# Substitutions in a minibinder against an HTH crp-type domain-containing protein

The target was an HTH crp-type domain-containing protein from unclassified Chloroflexota.

Target sequence: MVLAVIRRLGERVLYNIGLVEDLSLRNVEARLTRTLLRHAERCGKRLFVPRRPWTTFDELAVRLGTVRDVLSRALLALEEEGLLRVERRAIIILDPAGLAARGDSPPAR

Starting binder: QLERLLRAERALSREADRLMERLLESGADDDDAHLAFLRLERRARARMRRGGESSRSVALFSLAARSIFPSFMRRFRRRRRQ

Here is the predicted structure of the unmutated complex.
């Protein structure tokens, strides 16, 4: 009985950790996309956000009310969807409309 | 089940060591290393899912990777200074 209860609680903890991380990531994604689009610059056909000198991940995370780990995971998620690409000197915006649509999504309840 | 998880963790550690060498050789900064490890972890999770691992096993692997990550970053920063 005790062992079964411990297993069940462990399963619920792992599930809840995953759910909290997902909700937190979506909230950061929305704030991140709005911030990236606000600071985007155009050079010819390229739309991009310069990474330096004013944008380290730590600095950007503070501006978004989060920590670097959450920000980095949000960037990676957006990159996997083909909305942006993180390069050494800039974040390249590949799909501005798709990125904007992500920024309009409210947090799930 | 435990043995498969431990093998996945050891594989991640070996891949992380190789990644660190590449990052140091390329002159990557702290943020580049941070993203590179997260990309590696995500690929490892995808391999586990394709191999039929349960959602629970993938979640446990993710927790283990989160414990490896701070050590990886400390070692990267230390070695970059050298």
């Amino acid at each position: 009985m005790v062992l079964a209860v411990i297993r069940r609680l462990g399963e619920r903890v792992l599930y809840n950790i995953g759910l909290v991380e997902d909700l937190s990531l979506r909230n950061v994604e929305a704030r991140l996309t709005r911030t990236l689009l606000r600071h985007a610059e155009r050079c010819g056909k390229r739309l991009f956000v310069p990474r330096r000198p004013w944008t380290t991940f730590d600095e950007l995370a503070v501006r978004l009310g989060t920590v670097r780990d959450v920000l980095s995971r949000a960037l990676l998620a957006l990159e996997e969807e083909g909305l942006l690409r993180v390069e050494r000197r800039a974040i390249i915006i590949l799909d501005p409309a798709g990125l904007a649509a992500r920024g309009d999504s409210p947090p799930a309840r | 089940q435990l043995e498969r998880l431990l093998r996945a963790e050891r594989a991640l550690s070996r891949e992380a060591d190789r990644l660190m060498e590449r990052l140091l050789e390329s002159g990557a900064d702290d943020d580049d290393a941070h993203l590179a490890f997260l990309r590696l972890e995500r690929r490892a999770r995808a391999r586990m899912r394709r191999g039929g691992e349960s959602s629970r096993s993938v979640a446990l692997f993710s927790l283990a990777a989160r414990s490896i990550f701070p050590s990886f970053m400390r070692r990267f920063r230390r070695r970059r200074r050298q």

All structures and binding effects described here were computed by a prediction model, and none was measured in a laboratory.

## A28M and D31V

The binder's loop residue A28 grazed target R88. D31, on the binder's second helix, lay against target F57, hydrogen-bonded to its backbone and formed a salt bridge with R68.

The variant was predicted to diminish binding sharply, and it could not be placed reliably. Valine can make neither of the aspartate's polar bonds, a likely cost, although A28M may have contributed.

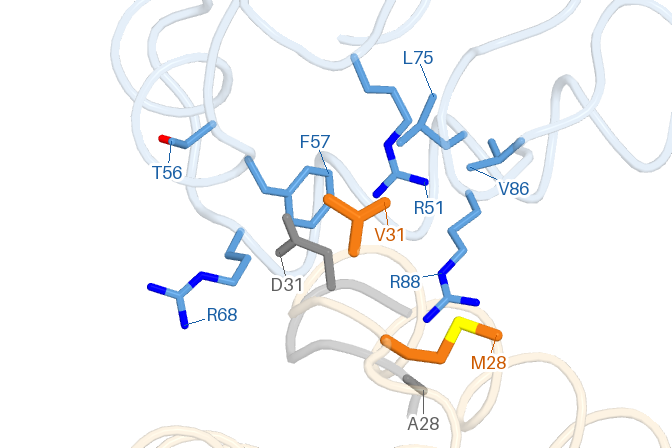
D31V and A28M near target F57, R68 and R88, with old side chains in gray, new ones in orange and target residues in blue. These views use one predicted model apiece and draw its polar contacts as dashes; only those that persist from model to model count as bonds in the text.

## R56K and F69A

On the binder's third helix, R56 rested against target E11 in a salt bridge, and F69 brushed target D69.

Predicted binding was essentially unchanged, so the starting design remained the baseline. K56 only skimmed E11 and A69 made no lasting contact, suggesting that neither original interaction mattered much.

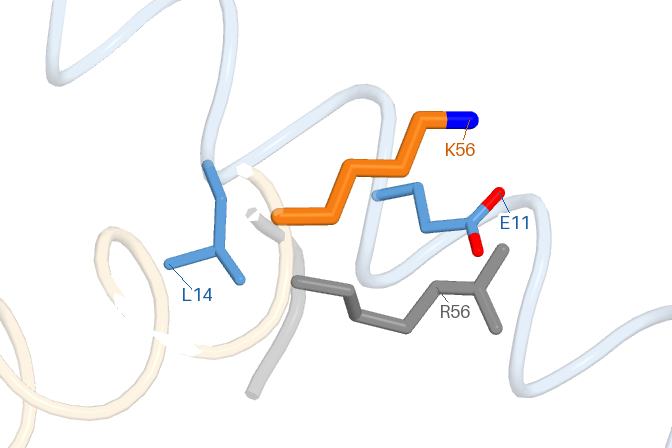
R56K beside target E11 and L14.

## D29Q and D31S

Binder D29, in the loop, formed a salt bridge with target R52, while D31 held F57 and R68.

This pair came out far behind in the prediction, with no dependable placement. Removing negative charge opposite an arginine-rich surface was a plausible cause, though the two substitutions could not be judged separately.

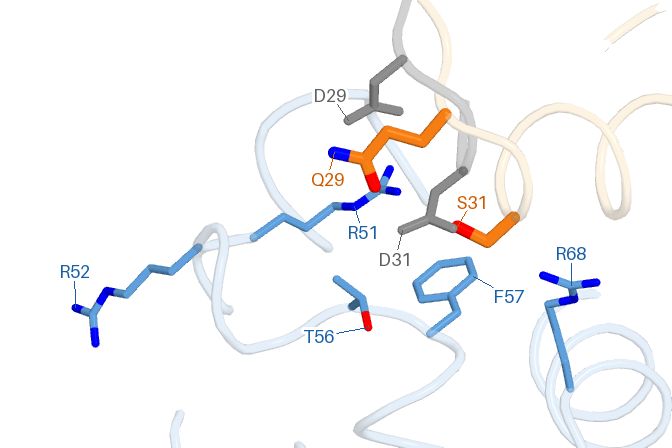
D31S and D29Q near target R52, F57 and R68.

## R39L and R56F

Binder R39, on the second helix, lay against target L76 and paired with E79. R56 paired with target E11.

The substitutions were predicted to destabilize the complex severely, leaving its arrangement uncertain. The E11 bridge had already seemed dispensable, so losing the E79 bridge or adding a bulky ring at 56 was the likelier trouble.

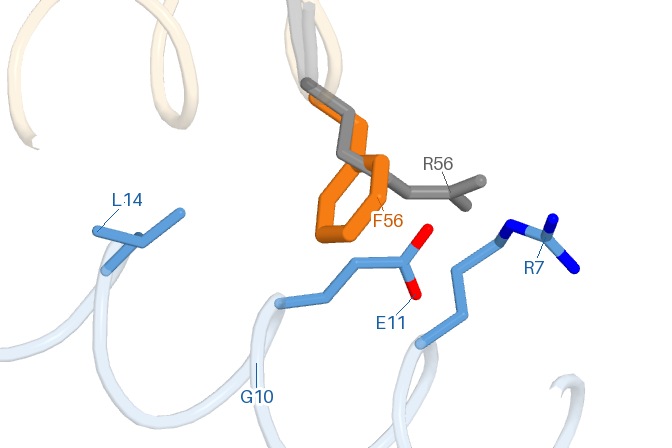
R56F among target R7, E11 and L14.

## R39E and R66F

Binder R39 touched target L76 and bridged to E79. R66, on the binder's third helix, bridged to target E21 but also sat near the like-charged R73.

The variant came out behind in the prediction, and the binder shifted position. E39 only grazed L76, and F66 found no steady partner. Both salt bridges were gone, and a glutamate facing E79 may have added repulsion.

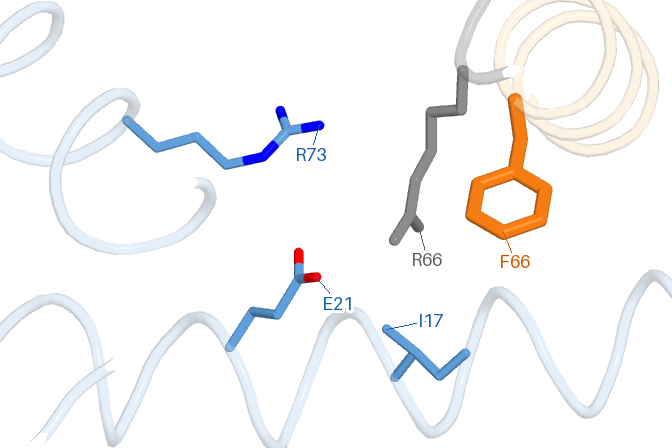
R66F near target I17, E21 and R73.

## L35M and R56V

Binder L35, on the second helix, nestled against target F57, S72 and V86. R56 still had its bridge to E11.

Together these were predicted to boost binding, and the variant became the baseline. M35 kept the leucine's partners and also reached L75 and L76, while V56 brushed target L14. Elsewhere, binder D29 gained a bridge to target R51, H34 traded its hydrogen bond with S72 for close contact, and R39 left L76. Flexible methionine plausibly filled the hydrophobic patch better, though its effect was not isolated.

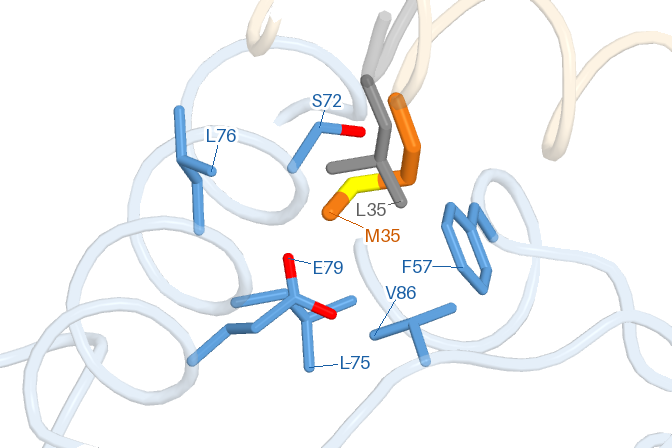
L35M against target F57, L75, L76 and V86.

## M35N

Binder M35 now contacted target F57, S72, L75, L76 and V86.

Asparagine was predicted to diminish binding greatly, and no credible arrangement emerged. A short polar amide probably could neither fill this mostly hydrophobic patch nor find enough hydrogen-bond partners there.

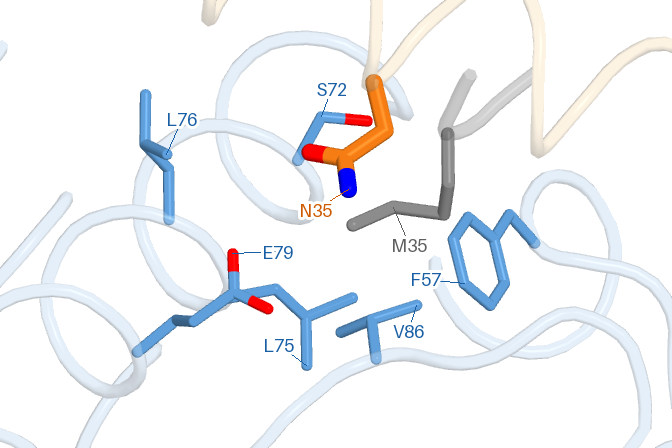
M35N facing target F57, L75, L76 and V86.

## D29L and R42L

Binder D29 paired with target R51. R42, farther along the second helix, lay against target E80 in a salt bridge.

In the prediction this variant fell far behind, without a trustworthy placement. Each leucine put a nonpolar group opposite a charged residue, and either could have been responsible.

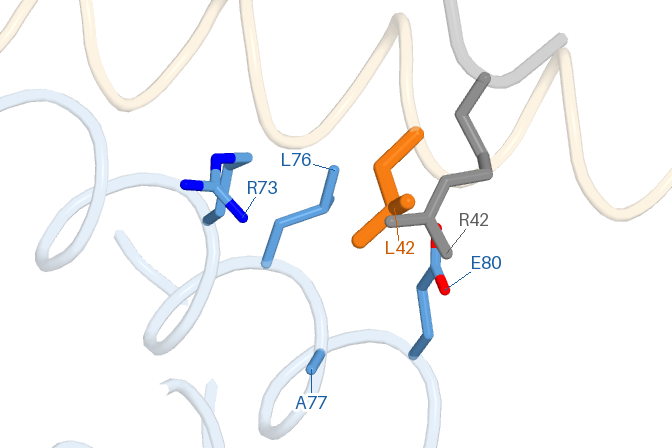
R42L near target L76 and E80, with the variant superimposed on the earlier design's pose.

## L38Y and R42V

Binder L38, on the second helix, sat against target S72 and R73, and R42 bridged to E80.

A large destabilization of the complex was predicted, and the binder's position became uncertain. Tyrosine may have been too big to fit against the target helix, while valine offered E80 no polar partner.

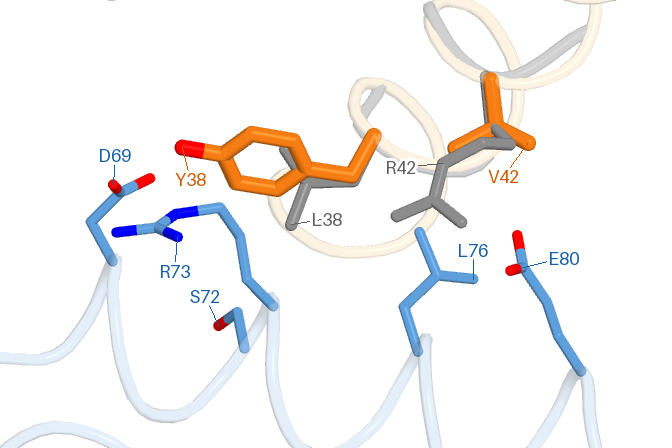
L38Y and R42V near target S72, R73 and E80, with the variant overlaid on the earlier design's pose.

## D32Q and R66W

Binder D32, on the second helix, bridged to target R51 and R88 and leaned on the latter. R66 lay near the like-charged target R73.

The pair was predicted to diminish binding. Q32 stayed against R88 without either bridge, and W66 merely skimmed R73. Binder D31 picked up a bridge to R51, and D30 and H34 gained hydrogen bonds, though H34 lost its packing against target D69. These gains apparently did not offset the lost charge at 32 or any cost of the tryptophan.

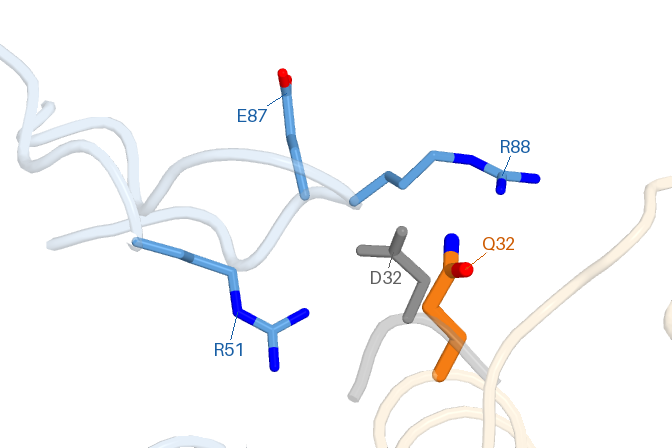
D32Q beside target R51, E87 and R88.

## L38N

Binder L38 rested on target S72 and R73.

This substitution alone was predicted to destabilize the complex greatly. N38 made only glancing contact with target D69, S72, R73 and L76. Although the leucine's partners were polar, its nonpolar bulk probably supplied a snug fit that asparagine could not.

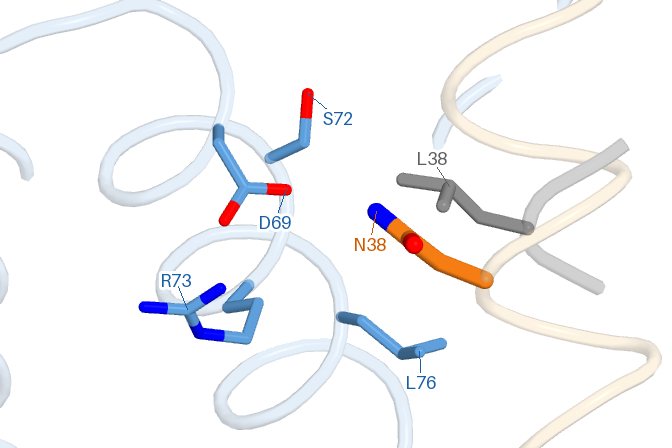
L38N opposite target D69, S72, R73 and L76.

## L19A and H34Q

Binder L19, on the first helix, had no persistent target contact. H34, on the second, lay against target R68, D69 and S72 and hydrogen-bonded to D69.

The variant came out ahead in the prediction and became the new baseline. Q34 touched and hydrogen-bonded to both R68 and S72, while binder M35 lost its packing against S72. A19 stayed away from the target. Glutamine's flexible amide, both donor and acceptor, offered the simpler explanation, but an indirect effect of L19A remained possible.

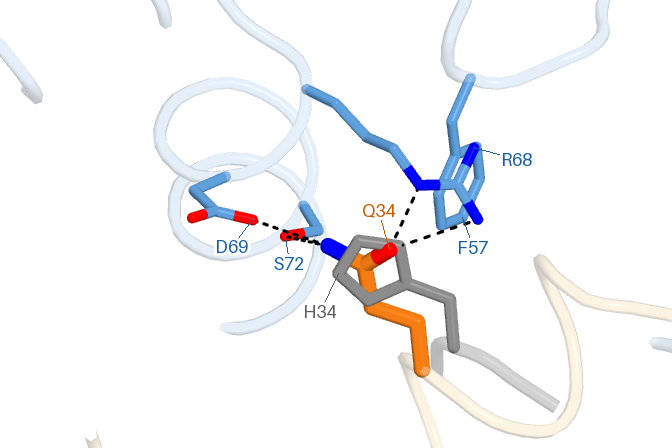
H34Q beside target R68, D69 and S72.

## L23F and D31T

Binder L23, on the first helix, brushed target R88. D31 now bridged to both R51 and R68 while retaining its hold on F57 and that residue's backbone.

Predicted binding diminished steeply, with no reliable placement. Threonine, like valine and serine before it, lacked the charge to pair with the arginines. That was a likely cause, although L23F was not tested alone.

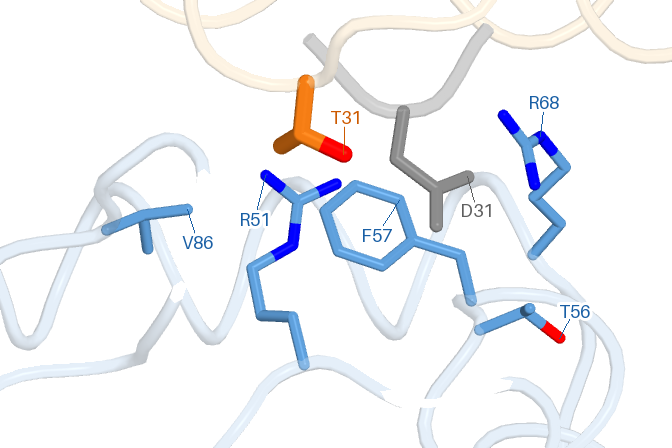
D31T among target R51, F57 and R68, with the variant superimposed on the earlier design's pose.

## R42S

In this baseline, binder R42 lay against target L76 and E80 and formed a salt bridge with E80.

Serine was predicted to stabilize the complex, and the baseline took on this substitution. S42 hydrogen-bonded to E80, so the salt bridge was evidently not required. A small hydroxyl may have satisfied the glutamate without the cost of ordering a long side chain, something the earlier leucine and valine could not do.

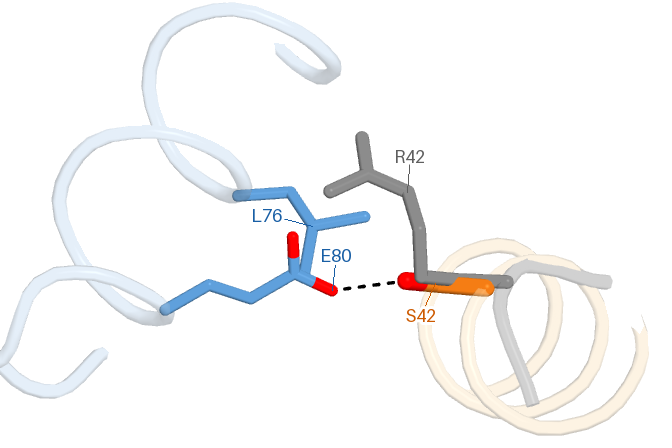
R42S next to target L76 and E80.

## M35E

Binder M35 was seated against target F57, L75, L76 and V86.

Glutamate came out far behind in the prediction, and the binder found no convincing position. Burying a charge among hydrophobic side chains is costly, and together with M35N this pointed to a need for nonpolar character here.

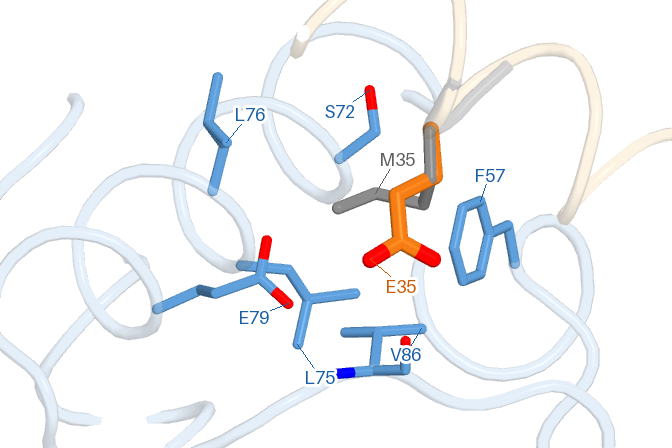
M35E facing target F57, L75, L76 and V86, with the variant overlaid on the earlier design's pose.

## R66V

Binder R66 sat close to target R73, another positive charge.

The substitution left predicted binding about level and was not kept. V66 made contact with target R12 instead. Removing the apparent repulsion brought no clear gain, perhaps because it had been weak.

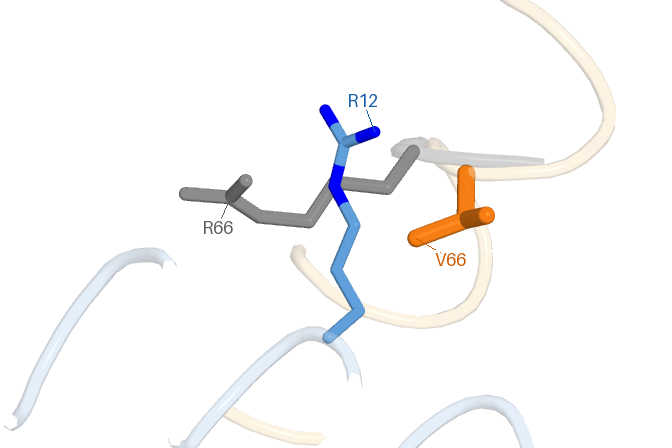
R66V near target R12, with the old binder superimposed on the new pose.

## D30K and R66E

Binder D30, early in the second helix, had a backbone hydrogen bond with target R68. R66 still neighbored target R73.

These charge reversals made little difference in the prediction, and the baseline stood. K30 bridged to target D58 but also pressed against the like-charged R68. E66 had no stable contact, and binder R77 was no longer close to R68. Gains and costs may have cancelled, or both side chains may have mattered little.

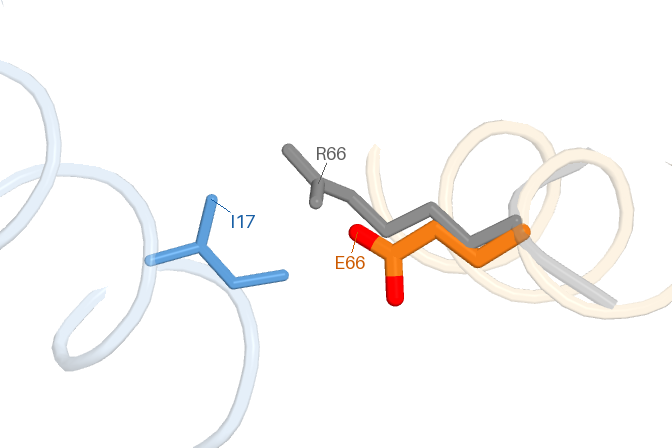
R66E near target I17, with the old binder overlaid on the new pose.

## Q34D and R39Y

Binder Q34 touched and hydrogen-bonded to target R68 and S72. R39 bridged to target E79 and hydrogen-bonded to the backbone of V86.

The variant was predicted to diminish binding heavily. D34 formed a salt bridge with R68 and kept a hydrogen bond to S72. Y39 lay against L76 and E79 and hydrogen-bonded to E79, and binder R66 settled against target R73. These reasonable-looking contacts did not readily explain so large a drop, though Q34's packing and R39's salt bridge and backbone bond were all lost.

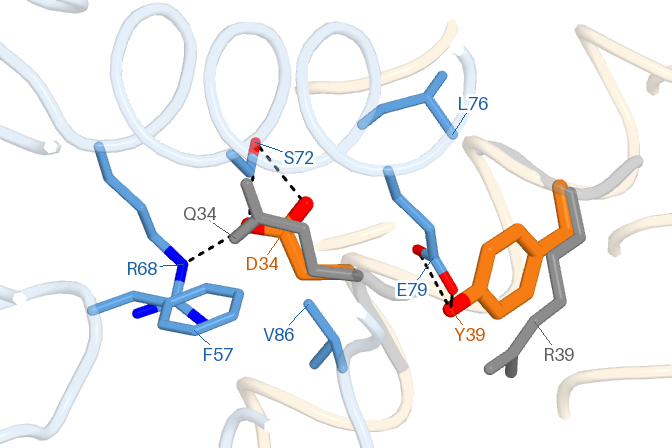
Q34D and R39Y near target R68, S72, L76 and E79, with the old binder superimposed on the new pose.

## D31E and E41Q

Binder D31 engaged target R51, R68 and F57. E41, on the second helix, formed a salt bridge with target R73.

Conservative as they were, the substitutions were predicted to destabilize the complex strongly. E31 kept R51 and both F57 interactions and reached T56, but lost the R68 bridge. Q41 only grazed R73, and binder A59 gained contact with target L14. Either lost bridge could have mattered, and the change at 31 hinted that length counted as well as charge.

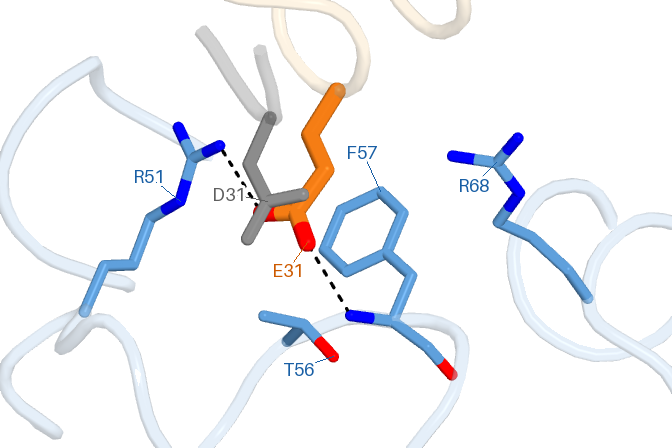
D31E among target R51, T56, F57 and R68.

## The final design

The best design was the baseline established by R42S, carrying L19A, H34Q, L35M, R42S and R56V. It came out far ahead of the starting binder in the prediction, with a confidently modelled interface.

Final binder: QLERLLRAERALSREADRAMERLLESGADDDDAQMAFLRLESRARARMRRGGESSVSVALFSLAARSIFPSFMRRFRRRRRQ

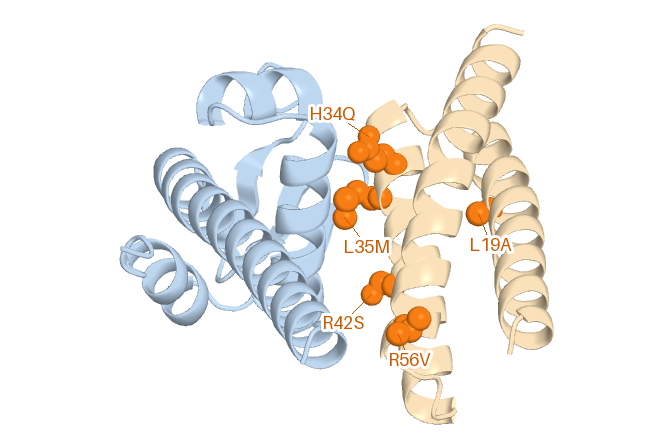
The whole final complex, with the target in pale blue, the binder in pale orange and side chains that differ from the start as orange spheres.

## What the predictions favored

The binder's second helix and the loop before it carried the interface. The predictions favored aspartates at binder positions 29, 31 and 32, facing target R51, R68 and R88. Every variant that replaced one fell behind, even with glutamate at 31, although each carried a second substitution.

The clearest preferences were for nonpolar side chains in the middle of that helix: methionine at 35 against target F57, L75, L76 and V86, and leucine at 38 against S72 and R73. Around them, the favored binder residues were polar, with glutamine at 34 for target R68 and S72, arginine at 39 for E79 and the V86 backbone, glutamate at 41 for R73, and a small serine at 42 for E80. Of these, only the serine was tested alone.

Binder positions 30, 56, 66 and 69 appeared more tolerant, though variants with an aromatic ring at 56 or 66 fell behind. Above all, the predictions argued against asparagine or glutamate at 35, asparagine at 38, and stripping away the acidic residues that met the target's arginines.